# Side-Chain Substitutions in a Minibinder for a UspA Domain Protein

The target is a UspA domain protein from Halobacteria.

Target sequence: MGARVLVPYDGSGPADASLRFAMETFPDASIEVLHVVEPFAEHTDAGVEDYRHRWLEKARGTANQMFEKAQAIAEEYDKTVETNWRYGRPGHGIVNHIDGGDFDHVVMGSHGRSGIERIMLGSVAETTLRRSSVPVTIVREQ

Starting binder sequence: MITVVPLEGPGGLDVFLFVPPYRRRRDDGDDRPVPADDPEYQRYAADVAAIIREAIRRNRARR

The predicted pose of the binder on its target:
């Protein structure tokens, strides 16, 4: 089979650019889109146990929104992508996914949607490239 | 000590390739890290970069 390429995806501009780059550059590759949902989406004294179910449902909804965006991009290239999501810390989730799979290459954005990111390389990308067992291509919009 | 290979991406994009000093292969018996200055690692990194550069070039030519 052809190469397997992992594209971590959070719906941000850099993530969109990285997915388009992967589609254009590796037209014969199997592309898998991974979204990692952080457990800490809402904060502080909203620790009422009953909202755990609501939190989990929101997490699934966020992942589905990401997959819809990713599939829409793939359709521009007449392709489909495999999709997966994980619960946890994004950098760790990505690295664990790499280690658990047979990926040849990772293509990802330089940063995500976290806060106001004005640096060249976000913490998720930094963790991924430092810990990845396969080559990582970082894509940044000008 | 990660090897960074800047690549010329499609218009409007900066593209950087990072090649770990560690080669993981399915069913490969040797996946231990190698030093960043190892000649075989450096050649591997150059080969990966060349493949990606050619893919970018080929894609650009198709348009």
């Amino acid at each position: 089979m052809g190469a397997r390429v992992l594209v971590p995806y959070d719906g941000s501009g850099p993530a969109d650019a990285s997915l388009r780059f992967a589609m254009e550059t590796f037209p014969d590759a199997s592309i898998e889109v991974l979204h990692v949902v952080e457990p800490f989406a809402e904060h502080t004294d909203a620790g009422v146990e009953d909202y755990r179910h609501r939190w989990l449902e929101k997490a699934r909804g966020t992942a589905n929104q990401m997959f819809e965006k990713a599939q829409a991009i793939a359709e521009e290239y007449d392709k489909t992508v495999e999709t997966n999501w994980r619960y946890g810390r994004p950098g760790h989730g990505i690295v664990n996914h790499i280690d658990g799979g047979d990926f040849d290459h990772v293509v990802m954005g330089s940063h995500g949607r976290s806060g106001i990111e004005r640096i060249m390389l976000g913490s998720v990308a930094e963790t991924t490239l430092r810990r990845s067992s396969v080559p990582v291509t970082i894509v940044r919009e000008q | 000590m990660i090897t960074v290979v800047p690549l010329e991406g499609p218009g409007g994009l900066d593209v950087f390739l990072f090649v770990p000093p560690y080669r993981r292969r399915r069913d490969d018996g040797d996946d231990r890290p190698v030093p960043a200055d190892d000649p075989e690692y450096q050649r591997y990194a150059a080969d990966v970069a060349a493949i990606i550069r050619e893919a970018i070039r080929r894609n650009r030519a198709r348009r």

All structures and binding effects here are computed rather than measured, and the predictions may be mistaken.

1. Changing binder Arg24 to Trp leaves predicted binding about the same. Neither side chain makes steady contact with the target from this loop, which probably explains why trading a positive charge for an aromatic ring matters so little. The starting design remains the reference, the best design so far, on which each substitution is made.

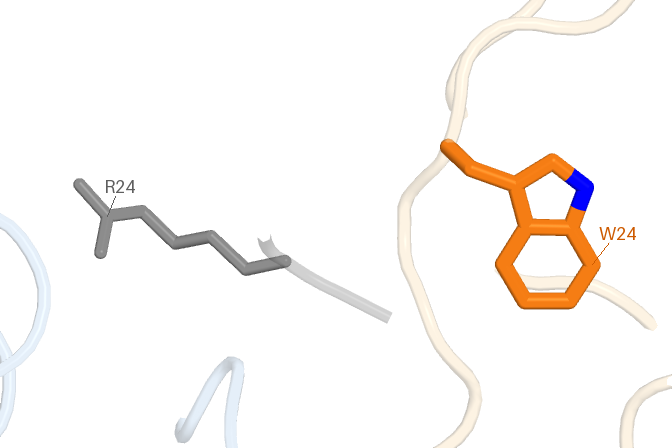
Arg24 to Trp, with the old side chain in gray and the new in orange; target residues, blue in the close-ups, are too distant to appear here. Dashes in these pictures mark polar contacts in a single prediction; a bond that most other predictions lack is treated as absent in the text.

2. Substituting binder Leu13 to Tyr together with Tyr22 to Ala has little predicted effect. In the binder's interface strand, Tyr13 keeps leucine's contacts with target Val139 and Glu141, reaches Ala17 and adds a backbone hydrogen bond to Gln142. Loop position 22 has no lasting target contact in either form. The extra contacts bring the pair no net advantage, and neither substitution is kept.

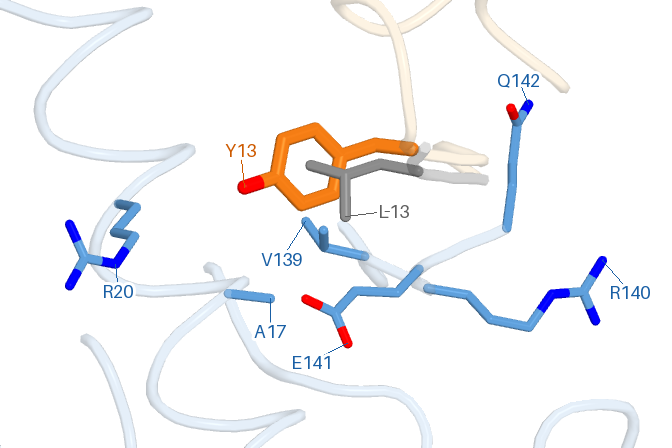
Leu13 to Tyr, with target Ala17, Arg20 and Val139 through Gln142.

3. With binder Pro10 to Tyr and Phe18 to Val, the modelled interface holds roughly steady. Loop residue Tyr10 lies against target Phe21, as proline does, and also touches and hydrogen-bonds to Glu24. In the strand, the smaller Val18 retains target Leu129 and the backbone hydrogen bond with Val136, but loses Ile138. Binder Asp14 also stops packing against target Arg140. Gains and losses may cancel, though the pair cannot be separated. The reference stands.

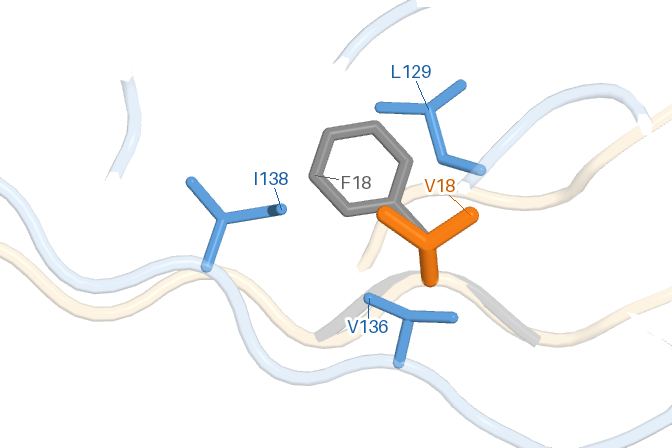
Phe18 to Val, with target Leu129, Val136 and Ile138.

4. Binder Leu13 to Arg gives an equally good predicted binder, or nearly so. Arginine still contacts target Val139 and exchanges Glu141 for Gln142, while binder Gly12 loses its backbone hydrogen bond with Gln142. No salt bridge to Glu141 appears, so a nearby opposite charge does not guarantee one. Position 13 seems permissive, and leucine stays.

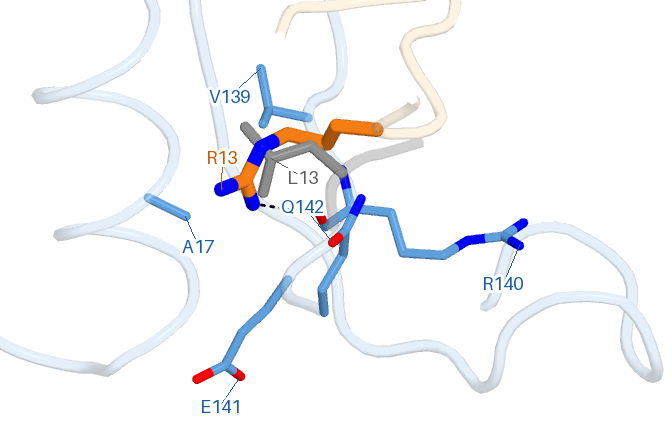
Leu13 to Arg, with target Ala17 and Val139 through Gln142.

5. Binder Val15 to Gln is predicted to destabilize the complex severely. Valine sits in the interface strand against target Phe21, whereas the glutamine design cannot be placed reliably on the target. Valine's branched, nonpolar side chain suits both a strand and an aromatic neighbour, and a longer, polar amide probably fits poorly there. The substitution is discarded.

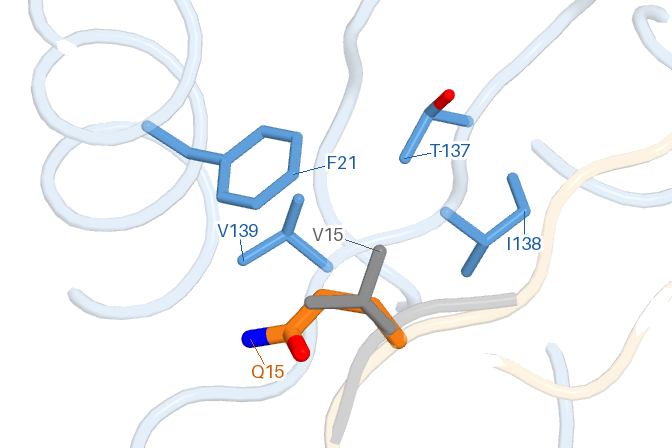
Val15 to Gln, with target Phe21, Thr137, Ile138 and Val139.

6. On changing binder Asn59 to Met, the modelled interface improves. From the binder's helix, asparagine touches target Glu24 and hydrogen-bonds to its backbone. Methionine gives up that bond but lies across Phe21, Glu24 and Thr25, suggesting that this face of the target helix favors a flexible, nonpolar cover. Elsewhere, binder Arg62 gains a salt bridge with target Glu24, and binder Val19 meets target Pro135. Binder Ile52 trades target His105 for Phe21, while binder Pro10 largely lets go of Phe21. This design becomes the reference.

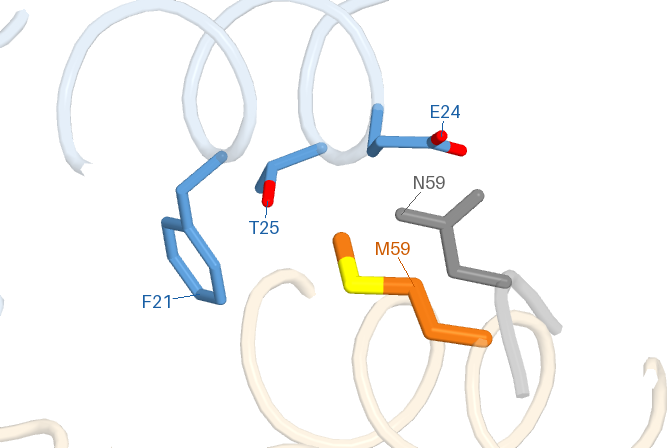
Asn59 to Met, with target Phe21, Glu24 and Thr25.

7. The combination of binder Pro20 to Arg and Ala55 to Met has a negative predicted effect. Loop residue Pro20 rests against target Ser133, Val134 and Pro135. Arginine leaves that surface to touch Arg131 and hydrogen-bond to the backbone of Arg130, Arg131 and Ser132. In the helix, Met55 adds target Pro27 to alanine's contact with Thr25. Binder Pro10 and Ile52 gain contacts with target Phe21 and Thr25, respectively, but the Arg62 salt bridge disappears. Losing that bridge or proline's compact fit could outweigh the gains, although neither substitution can be blamed alone. Both are dropped.

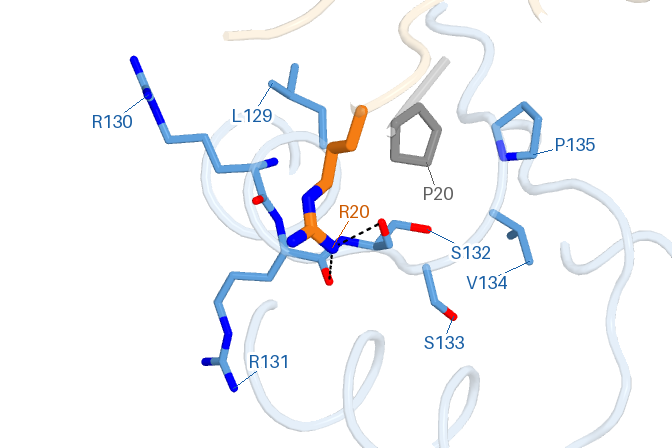
Pro20 to Arg, with target Leu129 through Pro135.

8. Binder Ile2 to Trp makes no appreciable difference to predicted binding. Isoleucine, in the loop at the start of the chain, touches target Leu129, and the larger indole ring also reaches Arg130. The broader contact yields no evident benefit, so isoleucine is retained.

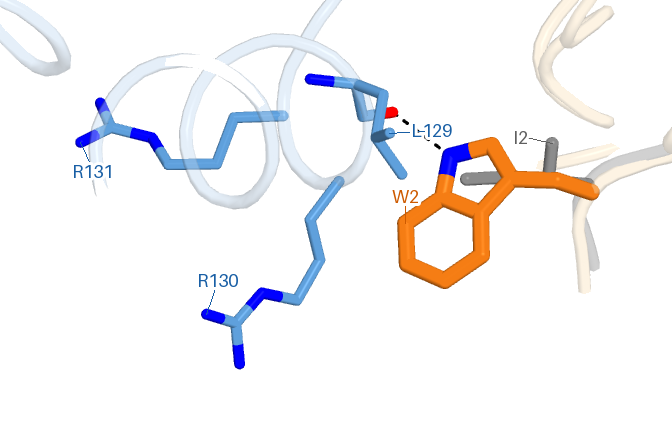
Ile2 to Trp, with target Leu129, Arg130 and Arg131.

9. Binder Pro10 to Ser produces a poorer predicted binder. Proline only grazes target Phe21 in the reference, and serine has no steady target contact. Binder Val19 also loses target Pro135, and the Arg62 salt bridge breaks. Since tyrosine is tolerated here in design 3, alongside another substitution, the loop may benefit from a ring near Phe21 rather than from proline specifically. The reference is unchanged.

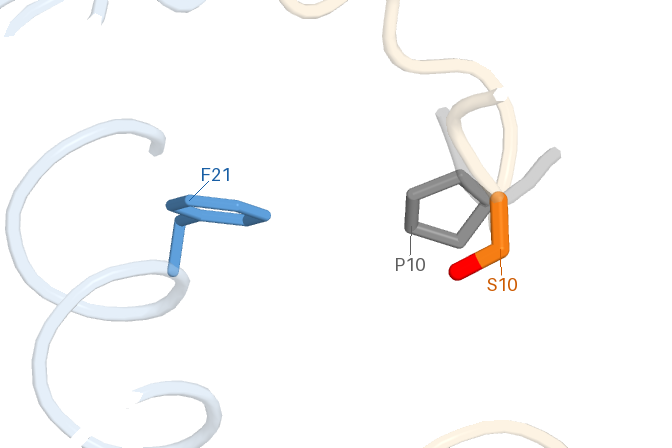
Pro10 to Ser, with target Phe21.

10. Binder Val15 to Glu makes the design far less likely to bind, by the model. As with glutamine, no dependable arrangement of the complex emerges. Burying a carboxylate against target Phe21 would be costly, but the neutral amide also fares badly, so polarity or shape is a likelier shared cause than charge. Valine stays.

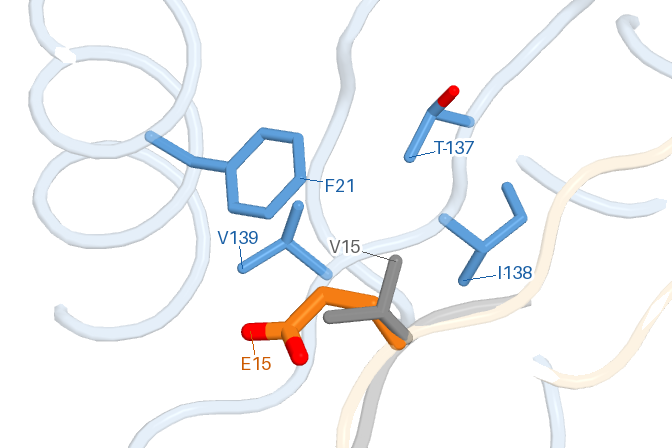
Val15 to Glu, with target Phe21, Thr137, Ile138 and Val139.

11. With binder Ile52 to Thr, the modelled interface deteriorates. Isoleucine extends from the helix to target Phe21 and Phe26, whereas threonine merely brushes His105. Binder Pro10 regains Phe21, but the Val19 contact with Pro135 and the Arg62 salt bridge are lost. Threonine is branched like isoleucine, yet shorter and polar, and probably cannot cover these aromatic rings. It is not kept.

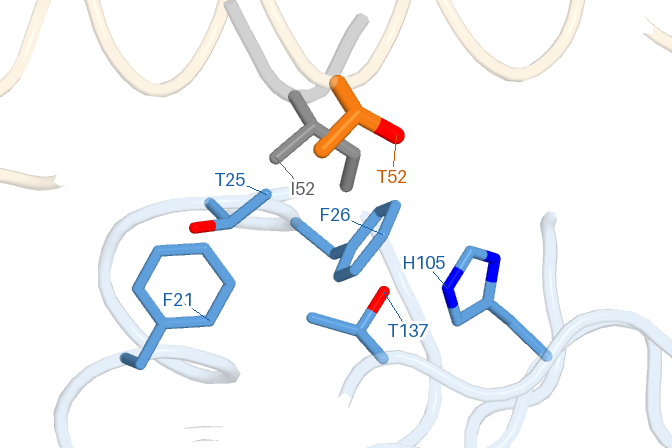
Ile52 to Thr, with target Phe21, Thr25, Phe26, His105 and Thr137.

12. For binder Ile51 to Val, the predicted effect is essentially neutral. Both side chains make only glancing contact with target Thr25 and Phe26. This helix position appears peripheral enough to spare a carbon atom, and the reference stands.

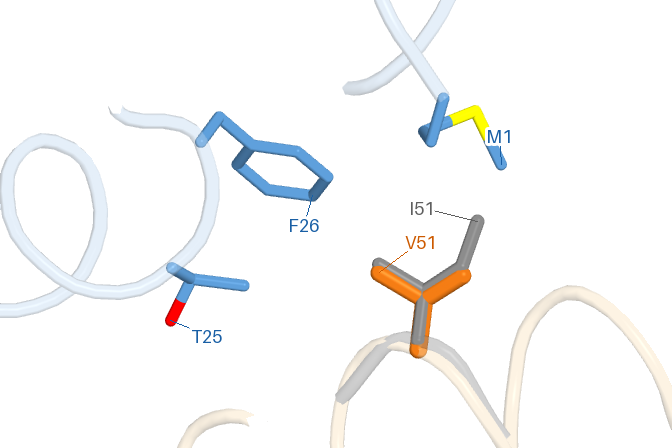
Ile51 to Val, with target Met1, Thr25 and Phe26.

13. Binder Leu17 to Met is predicted to destabilize the complex. From the interface strand, leucine lightly touches target His105, Pro135, Val136 and Thr137. Methionine keeps these faint contacts except Pro135, which binder Val19 also loses, while binder Ile51 settles against target Phe26. Both side chains are nonpolar, so leucine's branched shape may be what fits this space. Leucine is retained.

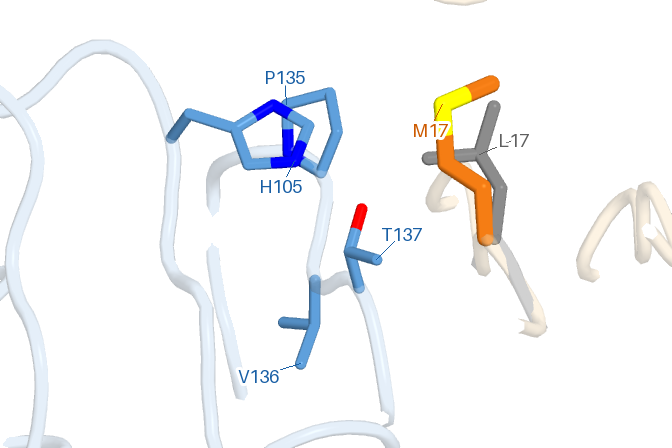
Leu17 to Met, with target His105, Pro135, Val136 and Thr137.

14. Binder Leu17 to Trp has a strongly negative predicted effect. The binder no longer has a well-defined placement, so no new contacts can be assigned. Together with methionine, this suggests a space that admits leucine but accommodates longer or bulkier groups poorly, perhaps because they disturb the neighbouring strand pairing. The substitution is discarded.

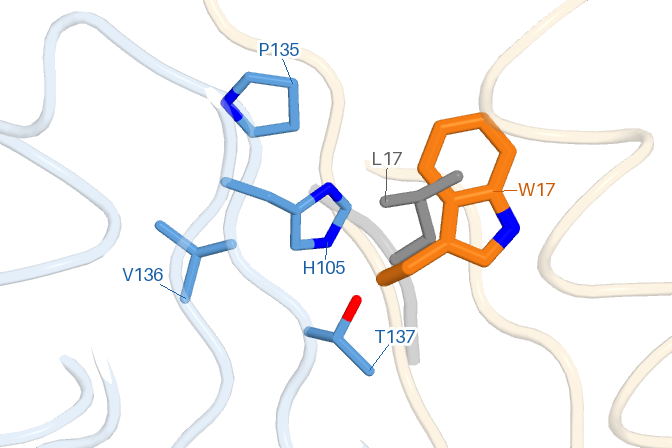
Leu17 to Trp, with target His105, Pro135, Val136 and Thr137.

15. Pairing binder Tyr22 to Trp with Pro33 to Tyr gives a better predicted binder. Neither loop position steadily contacts the target before or after, and binder Val19 loses target Pro135, so the contacts do not explain the gain. An effect on the binder's own conformation is possible, but neither substitution can be credited separately. Both enter the new reference.

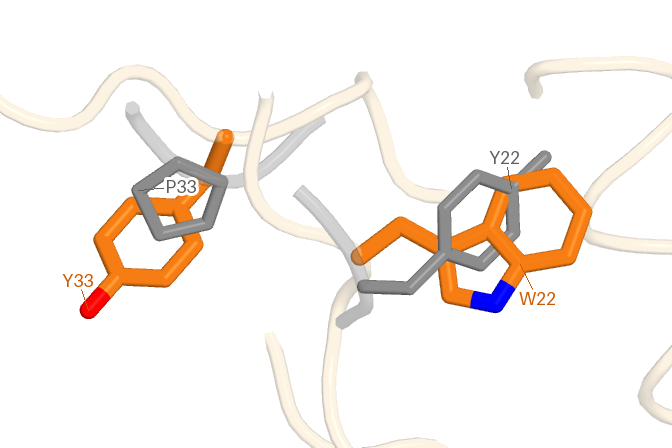
Tyr22 to Trp and Pro33 to Tyr, with no target residue near enough to be drawn.

16. When binder Ile2 to Trp is made on this new reference, the modelled interface deteriorates. Tryptophan again adds target Arg130 to the Leu129 contact, just as in design 8, where the effect is neutral. These contacts do not account for the difference, which may reflect the altered binder loop. Isoleucine stays.

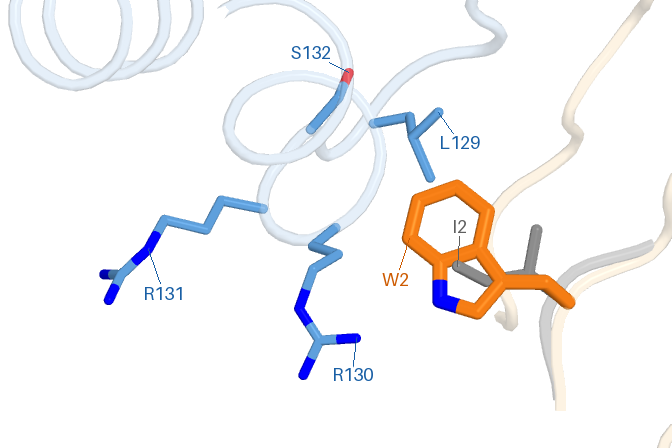
Ile2 to Trp, with target Leu129 through Ser132.

The best overall is design 15, which carries Tyr22 to Trp, Pro33 to Tyr and Asn59 to Met. It is a far better predicted binder than the starting design, and its interface is modelled with confidence.

Final binder sequence: MITVVPLEGPGGLDVFLFVPPWRRRRDDGDDRYVPADDPEYQRYAADVAAIIREAIRRMRARR

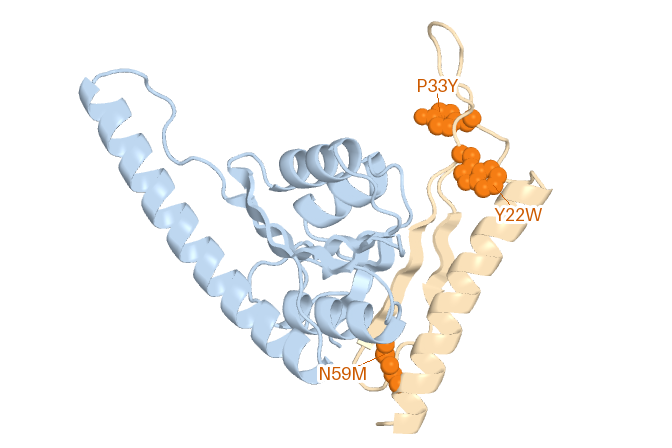
The final complex, with the target in pale blue, the binder in pale orange and the substituted side chains as orange spheres.

The predictions favor a binder that pairs a strand with the target's and covers the adjacent nonpolar surface. Binder Gly12, Asp14, Phe16 and Phe18 make backbone hydrogen bonds with target Gln142, Arg140, Ile138 and Val136, respectively, and acidic Asp14 also forms a salt bridge with Arg140. Around target Phe21, the model favors nonpolar side chains at binder Val15, Ile52 and Met59, joined by Ile56, with Arg62 nearby to pair with target Glu24. Binder Leu17 appears to need its particular shape, and Pro10 and Pro20 are worth preserving, although the evidence for Pro20 comes from a paired substitution. Binder Trp22 and Tyr33 are favored together for reasons that remain unclear, while positions 13, 24 and 51 tolerate the changes tried. The predictions argue against polar side chains at binder positions 15 and 52, serine at 10, longer or bulkier groups at 17, and tryptophan at 2.